The target is the hemerythrin HHE cation binding domain-containing protein from Marinicella.

Target sequence: MKIFKSIEQDHHIQRQLVDQLLATSGESDERKQIFADLKKELSAHADAEERYFYVPLIKLDSTQESARHAIAEHHEIDELVKQLEQTEYSSPTWLKYAKDLGHKVNHHLAEEEQDYFPVAQKILSDDRAQQLGDEYLSAMLQARTG

Starting binder sequence: MDDDDEEEERDDREIAQLAAAIAKLMRKGGNNPSSRLIIQVMIAYLMQVMKEAQKREKKKKRKKAKKDKKEQ

All structures and binding effects described here are computed predictions, not measurements.

## Design 1: positions 24 and 37

Changing the binder's K to L at position 24 and L to I at position 37 sharply decreases predicted affinity relative to the start. K24, on binder helix 1, originally hydrogen-bonds to the backbone of target T145, while L37, on helix 2, rests against target Q16 and L17. The variant cannot be placed reliably, but leucine has no side-chain donor for that hydrogen bond, which may contribute.

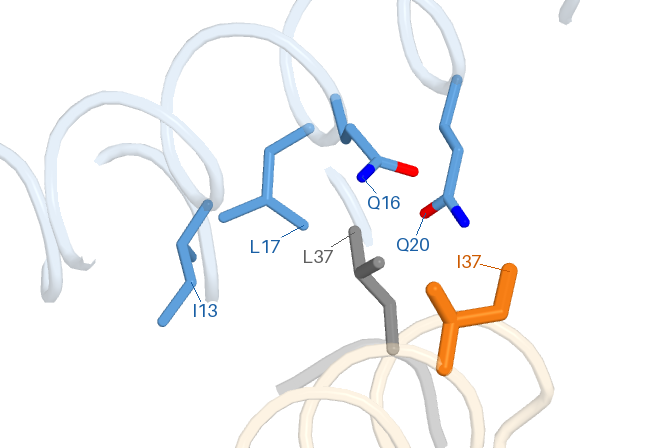
L to I at position 37, overlaid on the earlier pose near target Q16 and L17, with the old side chain gray, the new one orange and target residues blue. Only one of the repeated predictions is pictured each time, with dashes for its possible hydrogen bonds; only those that persist from model to model count as bonds in the text.

## Design 2: positions 25 and 34

With L to V at position 25 and S to T at position 34, the design ranks far lower than the start. Binder L25 normally lies against target R144 and T145, and binder S34 touches target I34 and hydrogen-bonds to D37. No dependable binding mode emerges. Both replacements branch close to the backbone, which may suit these helical sites poorly.

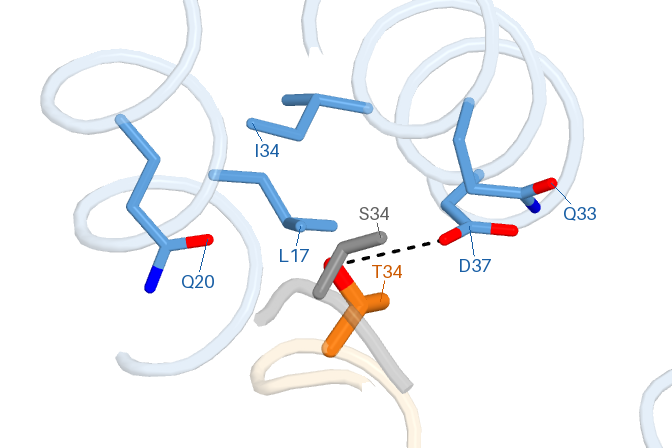
S to T at position 34, beside target I34 and D37.

## Design 3: positions 33 and 45

P to V at position 33 and Y to H at position 45 increase predicted affinity, and both are carried forward in the best design so far. Binder P33 touches target E30 and makes a backbone hydrogen bond to target Q20, whereas V33 simply leans on Q20. Binder H45 keeps a ring against target M1, Q9 and L137, with its hydrogen bond going to Q9 instead of S6.

Binder V41, M42 and V49 lose contact with target H12, R144 and M1, respectively, so the contacts do not readily explain the gain, and neither mutation can take sole credit.

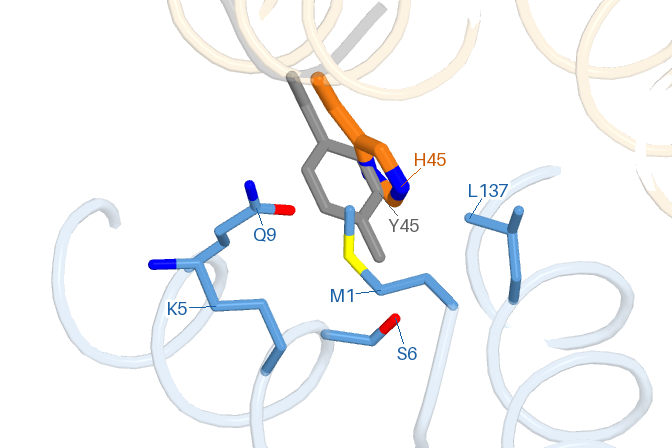
Y to H at position 45, among target M1, S6, Q9 and L137.

## Design 4: positions 10 and 32

R to S at position 10 with N to R at position 32 ranks lower than design 3. Binder R32 keeps the contact with target Q33 and adds a salt bridge to D37. The short S10, however, hardly reaches target Q130 and D134, giving up arginine's hydrogen bond to the former and salt bridge to the latter. The new charge pair apparently does not repay that loss.

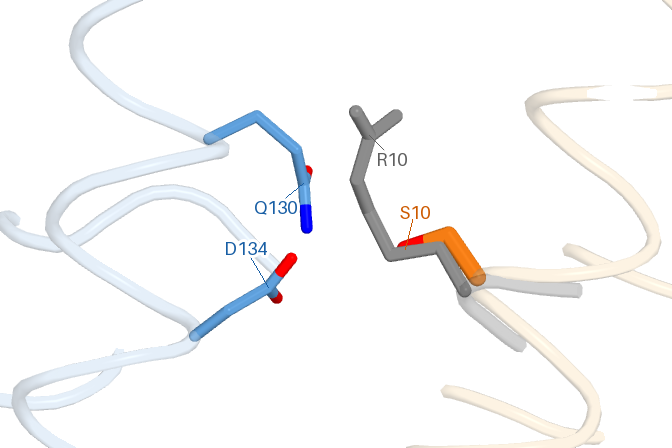
R to S at position 10, opposite target Q130 and D134.

## Design 5: positions 21 and 38

A to R at position 21 and I to L at position 38 make the design much less likely to bind, by the model. In design 3, binder A21 sits against target L141, and binder I38 against target D37 and E41. The new arrangement is uncertain, though a long, charged arginine plausibly fits badly where a methyl group meets a leucine.

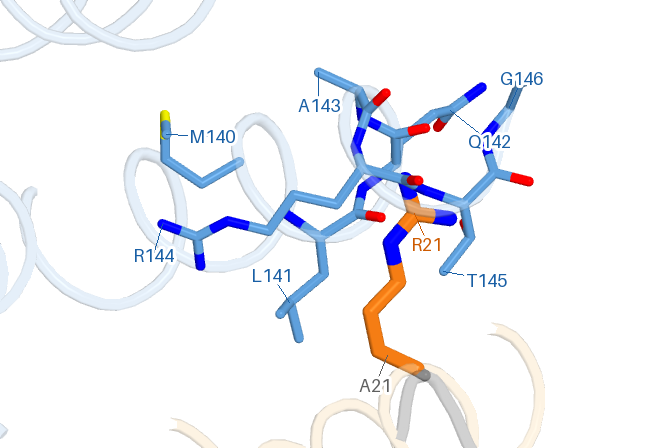
A to R at position 21, overlaid on the earlier pose near target L141 and T145.

## Design 6: positions 33 and 48

Predicted affinity is far lower after V to K at position 33 and Q to L at position 48. Beforehand, binder V33 contacts target Q20, and binder Q48 touches target M1 and hydrogen-bonds to Q9. Lysine brings positive charge near the start of a helix, which is generally unfavorable, and leucine cannot keep the hydrogen bond. Without a trustworthy pose, the cause stays open.

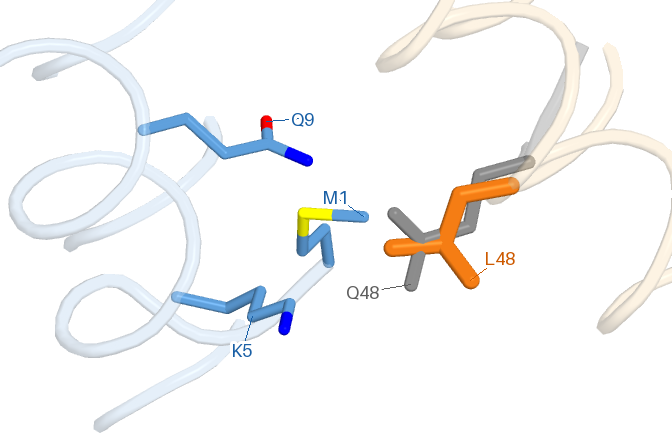
Q to L at position 48, near target M1, K5 and Q9.

## Design 7: positions 18 and 37

Mutating L to Y at both positions 18 and 37 is predicted to destabilize the complex greatly. Binder Y18 still meets target L137 and L141, while binder Y37 keeps target Q16 and trades L17 for I13. These contacts do not account for so large a drop. One possibility is that a bulky ring with a hydroxyl fits poorly against the two target leucines.

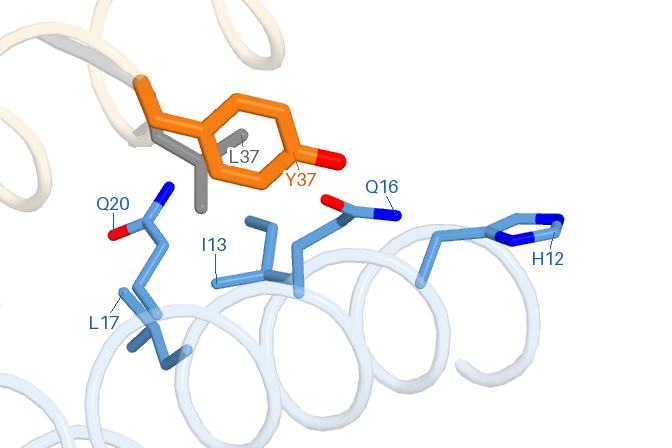
L to Y at position 37, alongside target I13, Q16 and L17.

## Design 8: positions 25 and 33

The design with L to F at position 25 and V to A at position 33 ranks far below the best design so far. Binder F25 retains target R144 but loses T145, and binder A33 only grazes target Q20. The salt bridge from binder R13 to target D134 also goes, as do the contacts of binder N32 and S34 with target Q33 and I34. This suggests loosening along both helices.

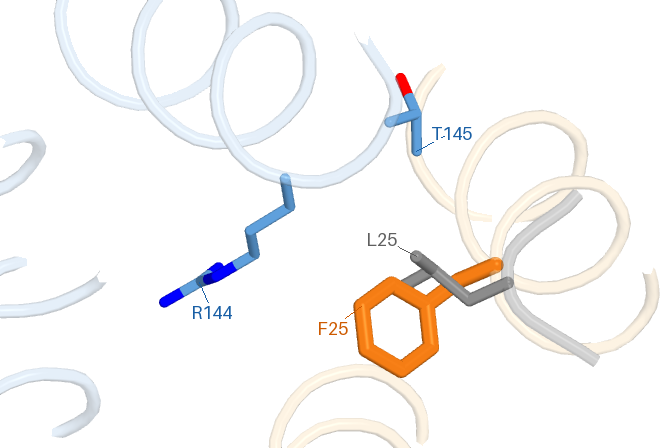
L to F at position 25, next to target R144 and T145.

## Design 9: positions 17 and 48

Q to F at position 17 and Q to T at position 48 bring a large decrease in predicted affinity. Binder F17 now lies on target S138 and L141, which glutamine scarcely reaches, and binder T48 preserves the contact with target M1 and the hydrogen bond to Q9. Packing shifts elsewhere: binder I38, for example, leaves target D37 and gains I13 and R144. The local contacts look sound, so the cost may lie in how the helices settle.

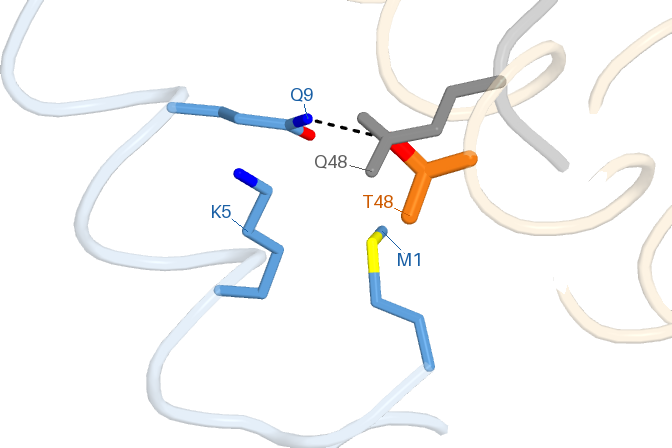
Q to T at position 48, with target M1, K5 and Q9.

## Design 10: positions 14 and 18

Predicted affinity is lower with E to D at position 14 and L to M at position 18. Binder E14 hydrogen-bonds to the backbone of target M1 and touches M1 and L137. Aspartate, one carbon shorter, loses all of this yet stays near the like charge of target D134. Binder M18 holds target L137 but not L141. Binder M42 regains target R144, seemingly too little to compensate.

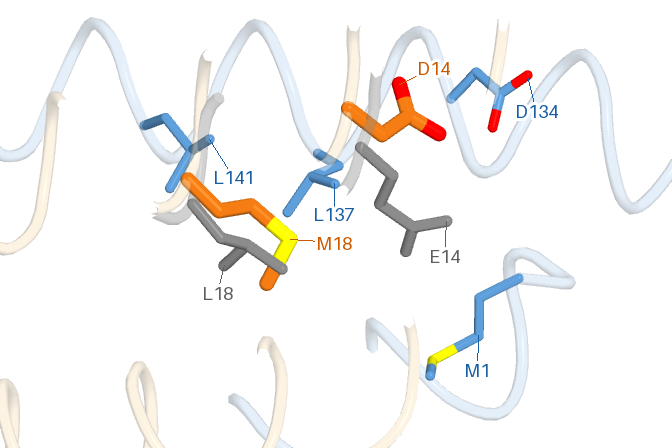
E to D at position 14 and L to M at position 18, facing target M1, D134, L137 and L141.

## Design 11: positions 24 and 49

By the model, K to Y at position 24 with V to R at position 49 leaves the design far less likely to bind. Binder V49 has only marginal contact with target M1, whereas binder K24 hydrogen-bonds to the backbone of target T145. The variant has no reliable placement. Its shared feature with design 1 is the loss of K24, which suggests, without proving, that this lysine matters.

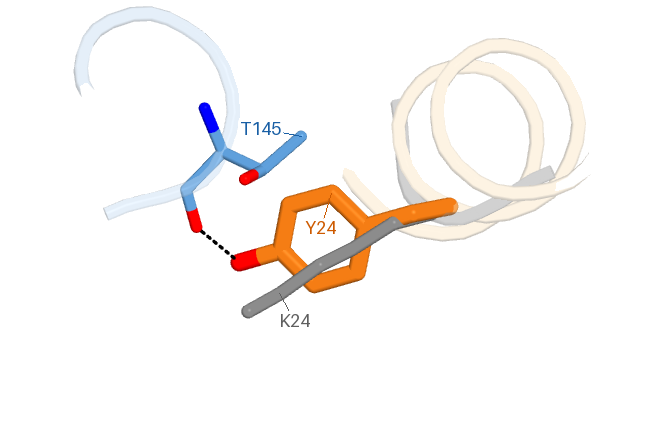
K to Y at position 24, beside target T145.

## Design 12: positions 14 and 18

E to Y at position 14 and L to F at position 18 are predicted to destabilize the complex severely. Binder E14 and L18 lie one helical turn apart and both touch target L137, with E14 also reaching target M1 and L18 target L141. Two aromatic rings may overcrowd this patch, although the modelled complex is too uncertain to show it.

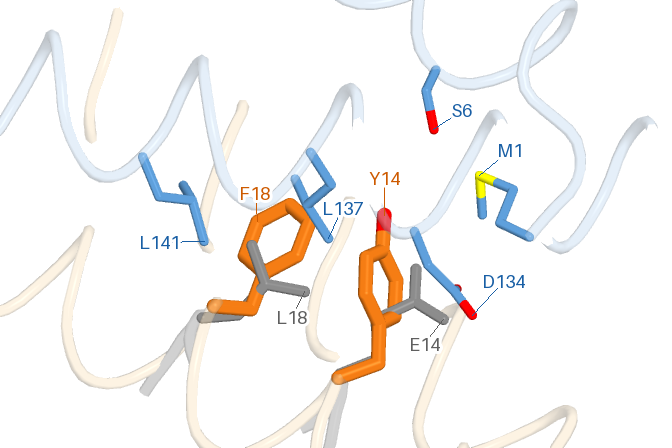
E to Y at position 14 and L to F at position 18, overlaid on the earlier pose near target M1, L137 and L141.

## Design 13: positions 32 and 34

After N to K at position 32 and S to N at position 34, the design ranks lower than design 3. In the binder's loop, K32 gives up target Q33 and finds no lasting partner. Binder N34 keeps serine's contacts, including the hydrogen bond to target D37, and adds target L17. Among other shifts, binder R13 loses its salt bridge to target D134 and binder V33 leaves target Q20, perhaps outweighing the added packing.

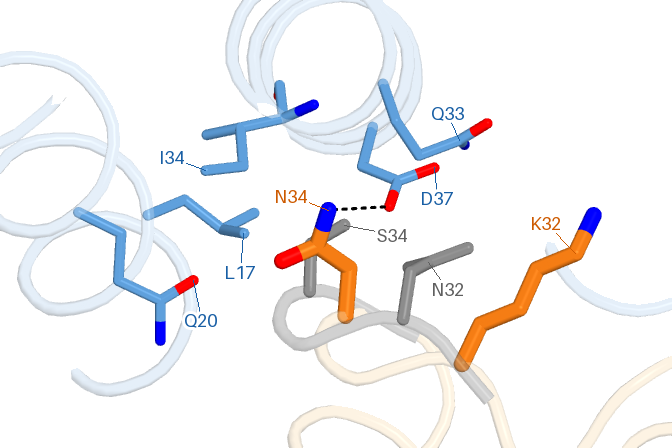
S to N at position 34 and N to K at position 32, near target L17, Q33, I34 and D37.

## Design 14: positions 14 and 28

Predicted affinity decreases steeply with E to M at position 14 and K to V at position 28. Binder E14 and K28 hydrogen-bond to the target backbone at M1 and T145, respectively. Neither nonpolar side chain can do so, and helix 1 may therefore lose two widely spaced anchors. No convincing pose is available to check this.

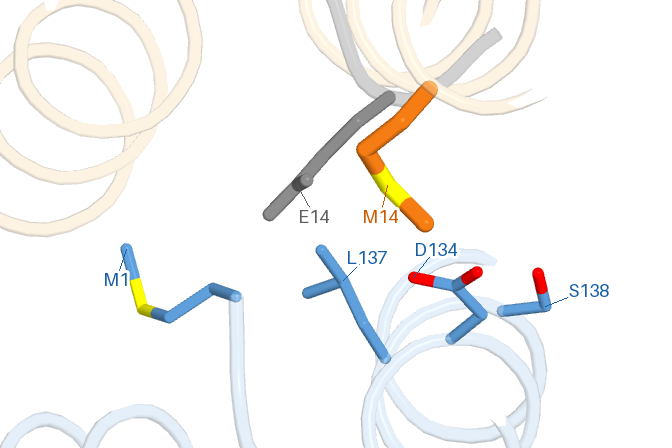
E to M at position 14, among target M1, D134 and L137.

## Design 15: positions 34 and 48

S to P at position 34 together with Q to F at position 48 ranks far lower than the best design so far. The original side chains hydrogen-bond to target D37 and Q9, respectively, and neither replacement can. Proline might also reshape the start of binder helix 2, but the variant's position on the target is unresolved.

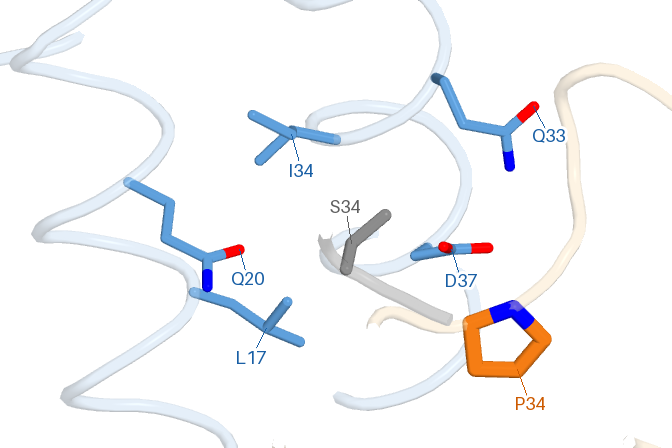
S to P at position 34, overlaid on the earlier pose near target Q20, I34 and D37.

## Design 16: positions 37 and 41

L to V at position 37 and V to N at position 41 leave predicted affinity essentially unchanged, so design 3 is kept. Binder V37 retains target Q16 and L17 and adds I13, while binder N41 touches target I13 just as valine does. Binder H45 also picks up target S6. This stretch of helix 2 seems to tolerate some change in size and polarity.

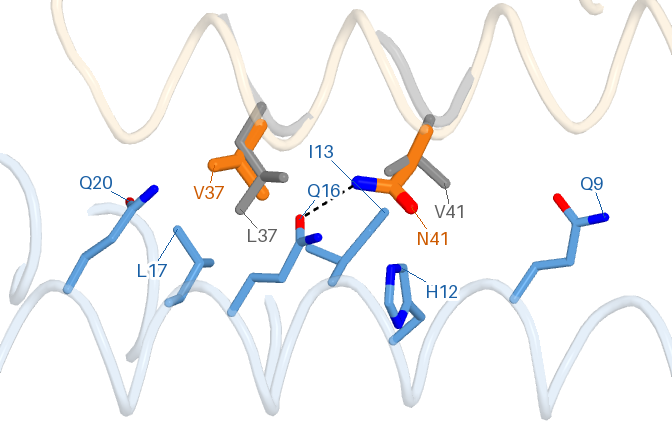
L to V at position 37 and V to N at position 41, opposite target I13, Q16 and L17.

## Design 17: positions 21 and 52

With A to W at position 21 and E to V at position 52, binding is much less likely, by the model. Binder E52 merely brushes target M1, while binder A21 sits directly on target L141. The variant cannot be positioned with confidence. Together with design 5, it suggests that position 21 has little room for a large side chain.

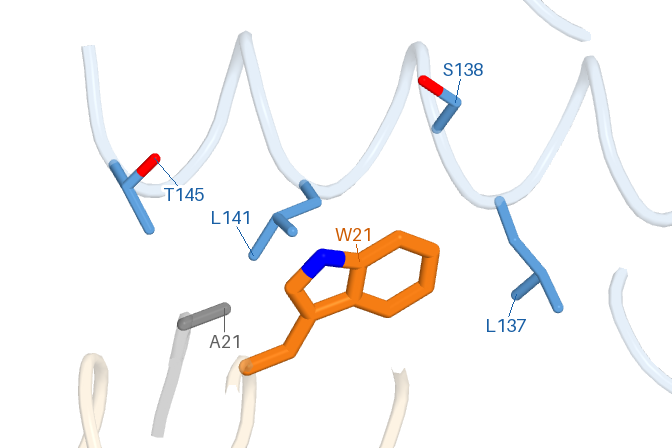
A to W at position 21, near target L137, L141 and T145.

## Design 18: positions 37 and 48

L to Y at position 37 and Q to L at position 48 are predicted to stabilize the complex relative to design 3, and both are kept. Binder Y37 holds target Q16 and exchanges L17 for I13. Binder L48 loses the hydrogen bond to target Q9 and only skims M1, K5 and Q9. Meanwhile, the backbones of binder V33 and S34 gain hydrogen bonds to target Q20, and S34 reaches target L17, so the start of helix 2 may be better seated.

Each mutation also appears in a design that ranks far lower, 7 and 6 respectively. Their partners there, Y18 and K33, may be responsible, or Y37 and L48 may help only in combination.

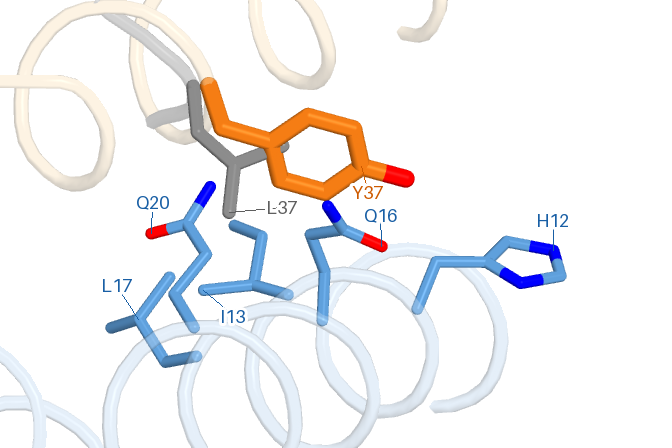
L to Y at position 37, with target I13, Q16, L17 and Q20.

## What the predictions favor

Design 18 is the best overall and ranks far higher than the start. It carries P to V at position 33, L to Y at position 37, Y to H at position 45 and Q to L at position 48.

Final binder sequence: MDDDDEEEERDDREIAQLAAAIAKLMRKGGNNVSSRYIIQVMIAHLMLVMKEAQKREKKKKRKKAKKDKKEQ

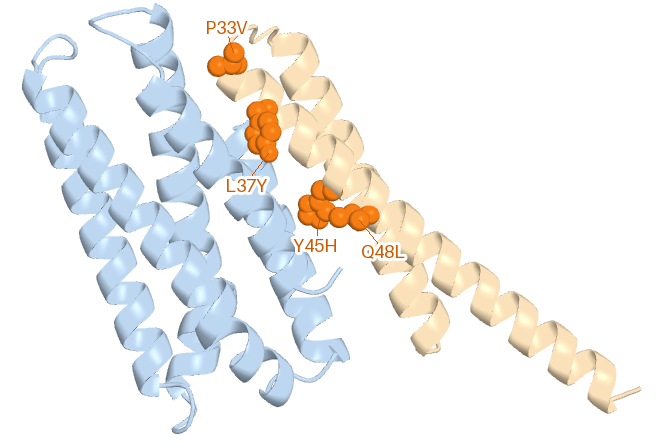
The whole final complex, with the target pale blue, the binder pale orange and side chains that differ from the start as orange spheres.

Because the mutations come in pairs, preferences at single positions are inferences. On binder helix 1, the predictions favor a compact aliphatic center: L18 and a small A21 against the target's L137 and L141 patch, and L25 against target R144 and T145. Long polar side chains flank it. Binder R10 and R13 engage target Q130 and D134, binder E14 reaches the backbone of target M1, and binder K24 and K28 reach that of target T145.

On helix 2, they favor V33 and a small, hydrogen-bonding S34 seated by target Q20 and D37. Binder Y37, I38 and V41 cover the surface around target I13, and binder H45 lies against target M1, S6, Q9 and L137. This helix offers more latitude: in suitable pairings, position 37 accepts valine or tyrosine, position 41 accepts asparagine, and position 48 needs no hydrogen bond.

The predictions argue against aromatic rings at binder positions 18 and 25, large residues at 21, replacing S34, and removing the polar anchors of helix 1. They also give little reason to chase one new contact at the expense of those already holding both helices in place.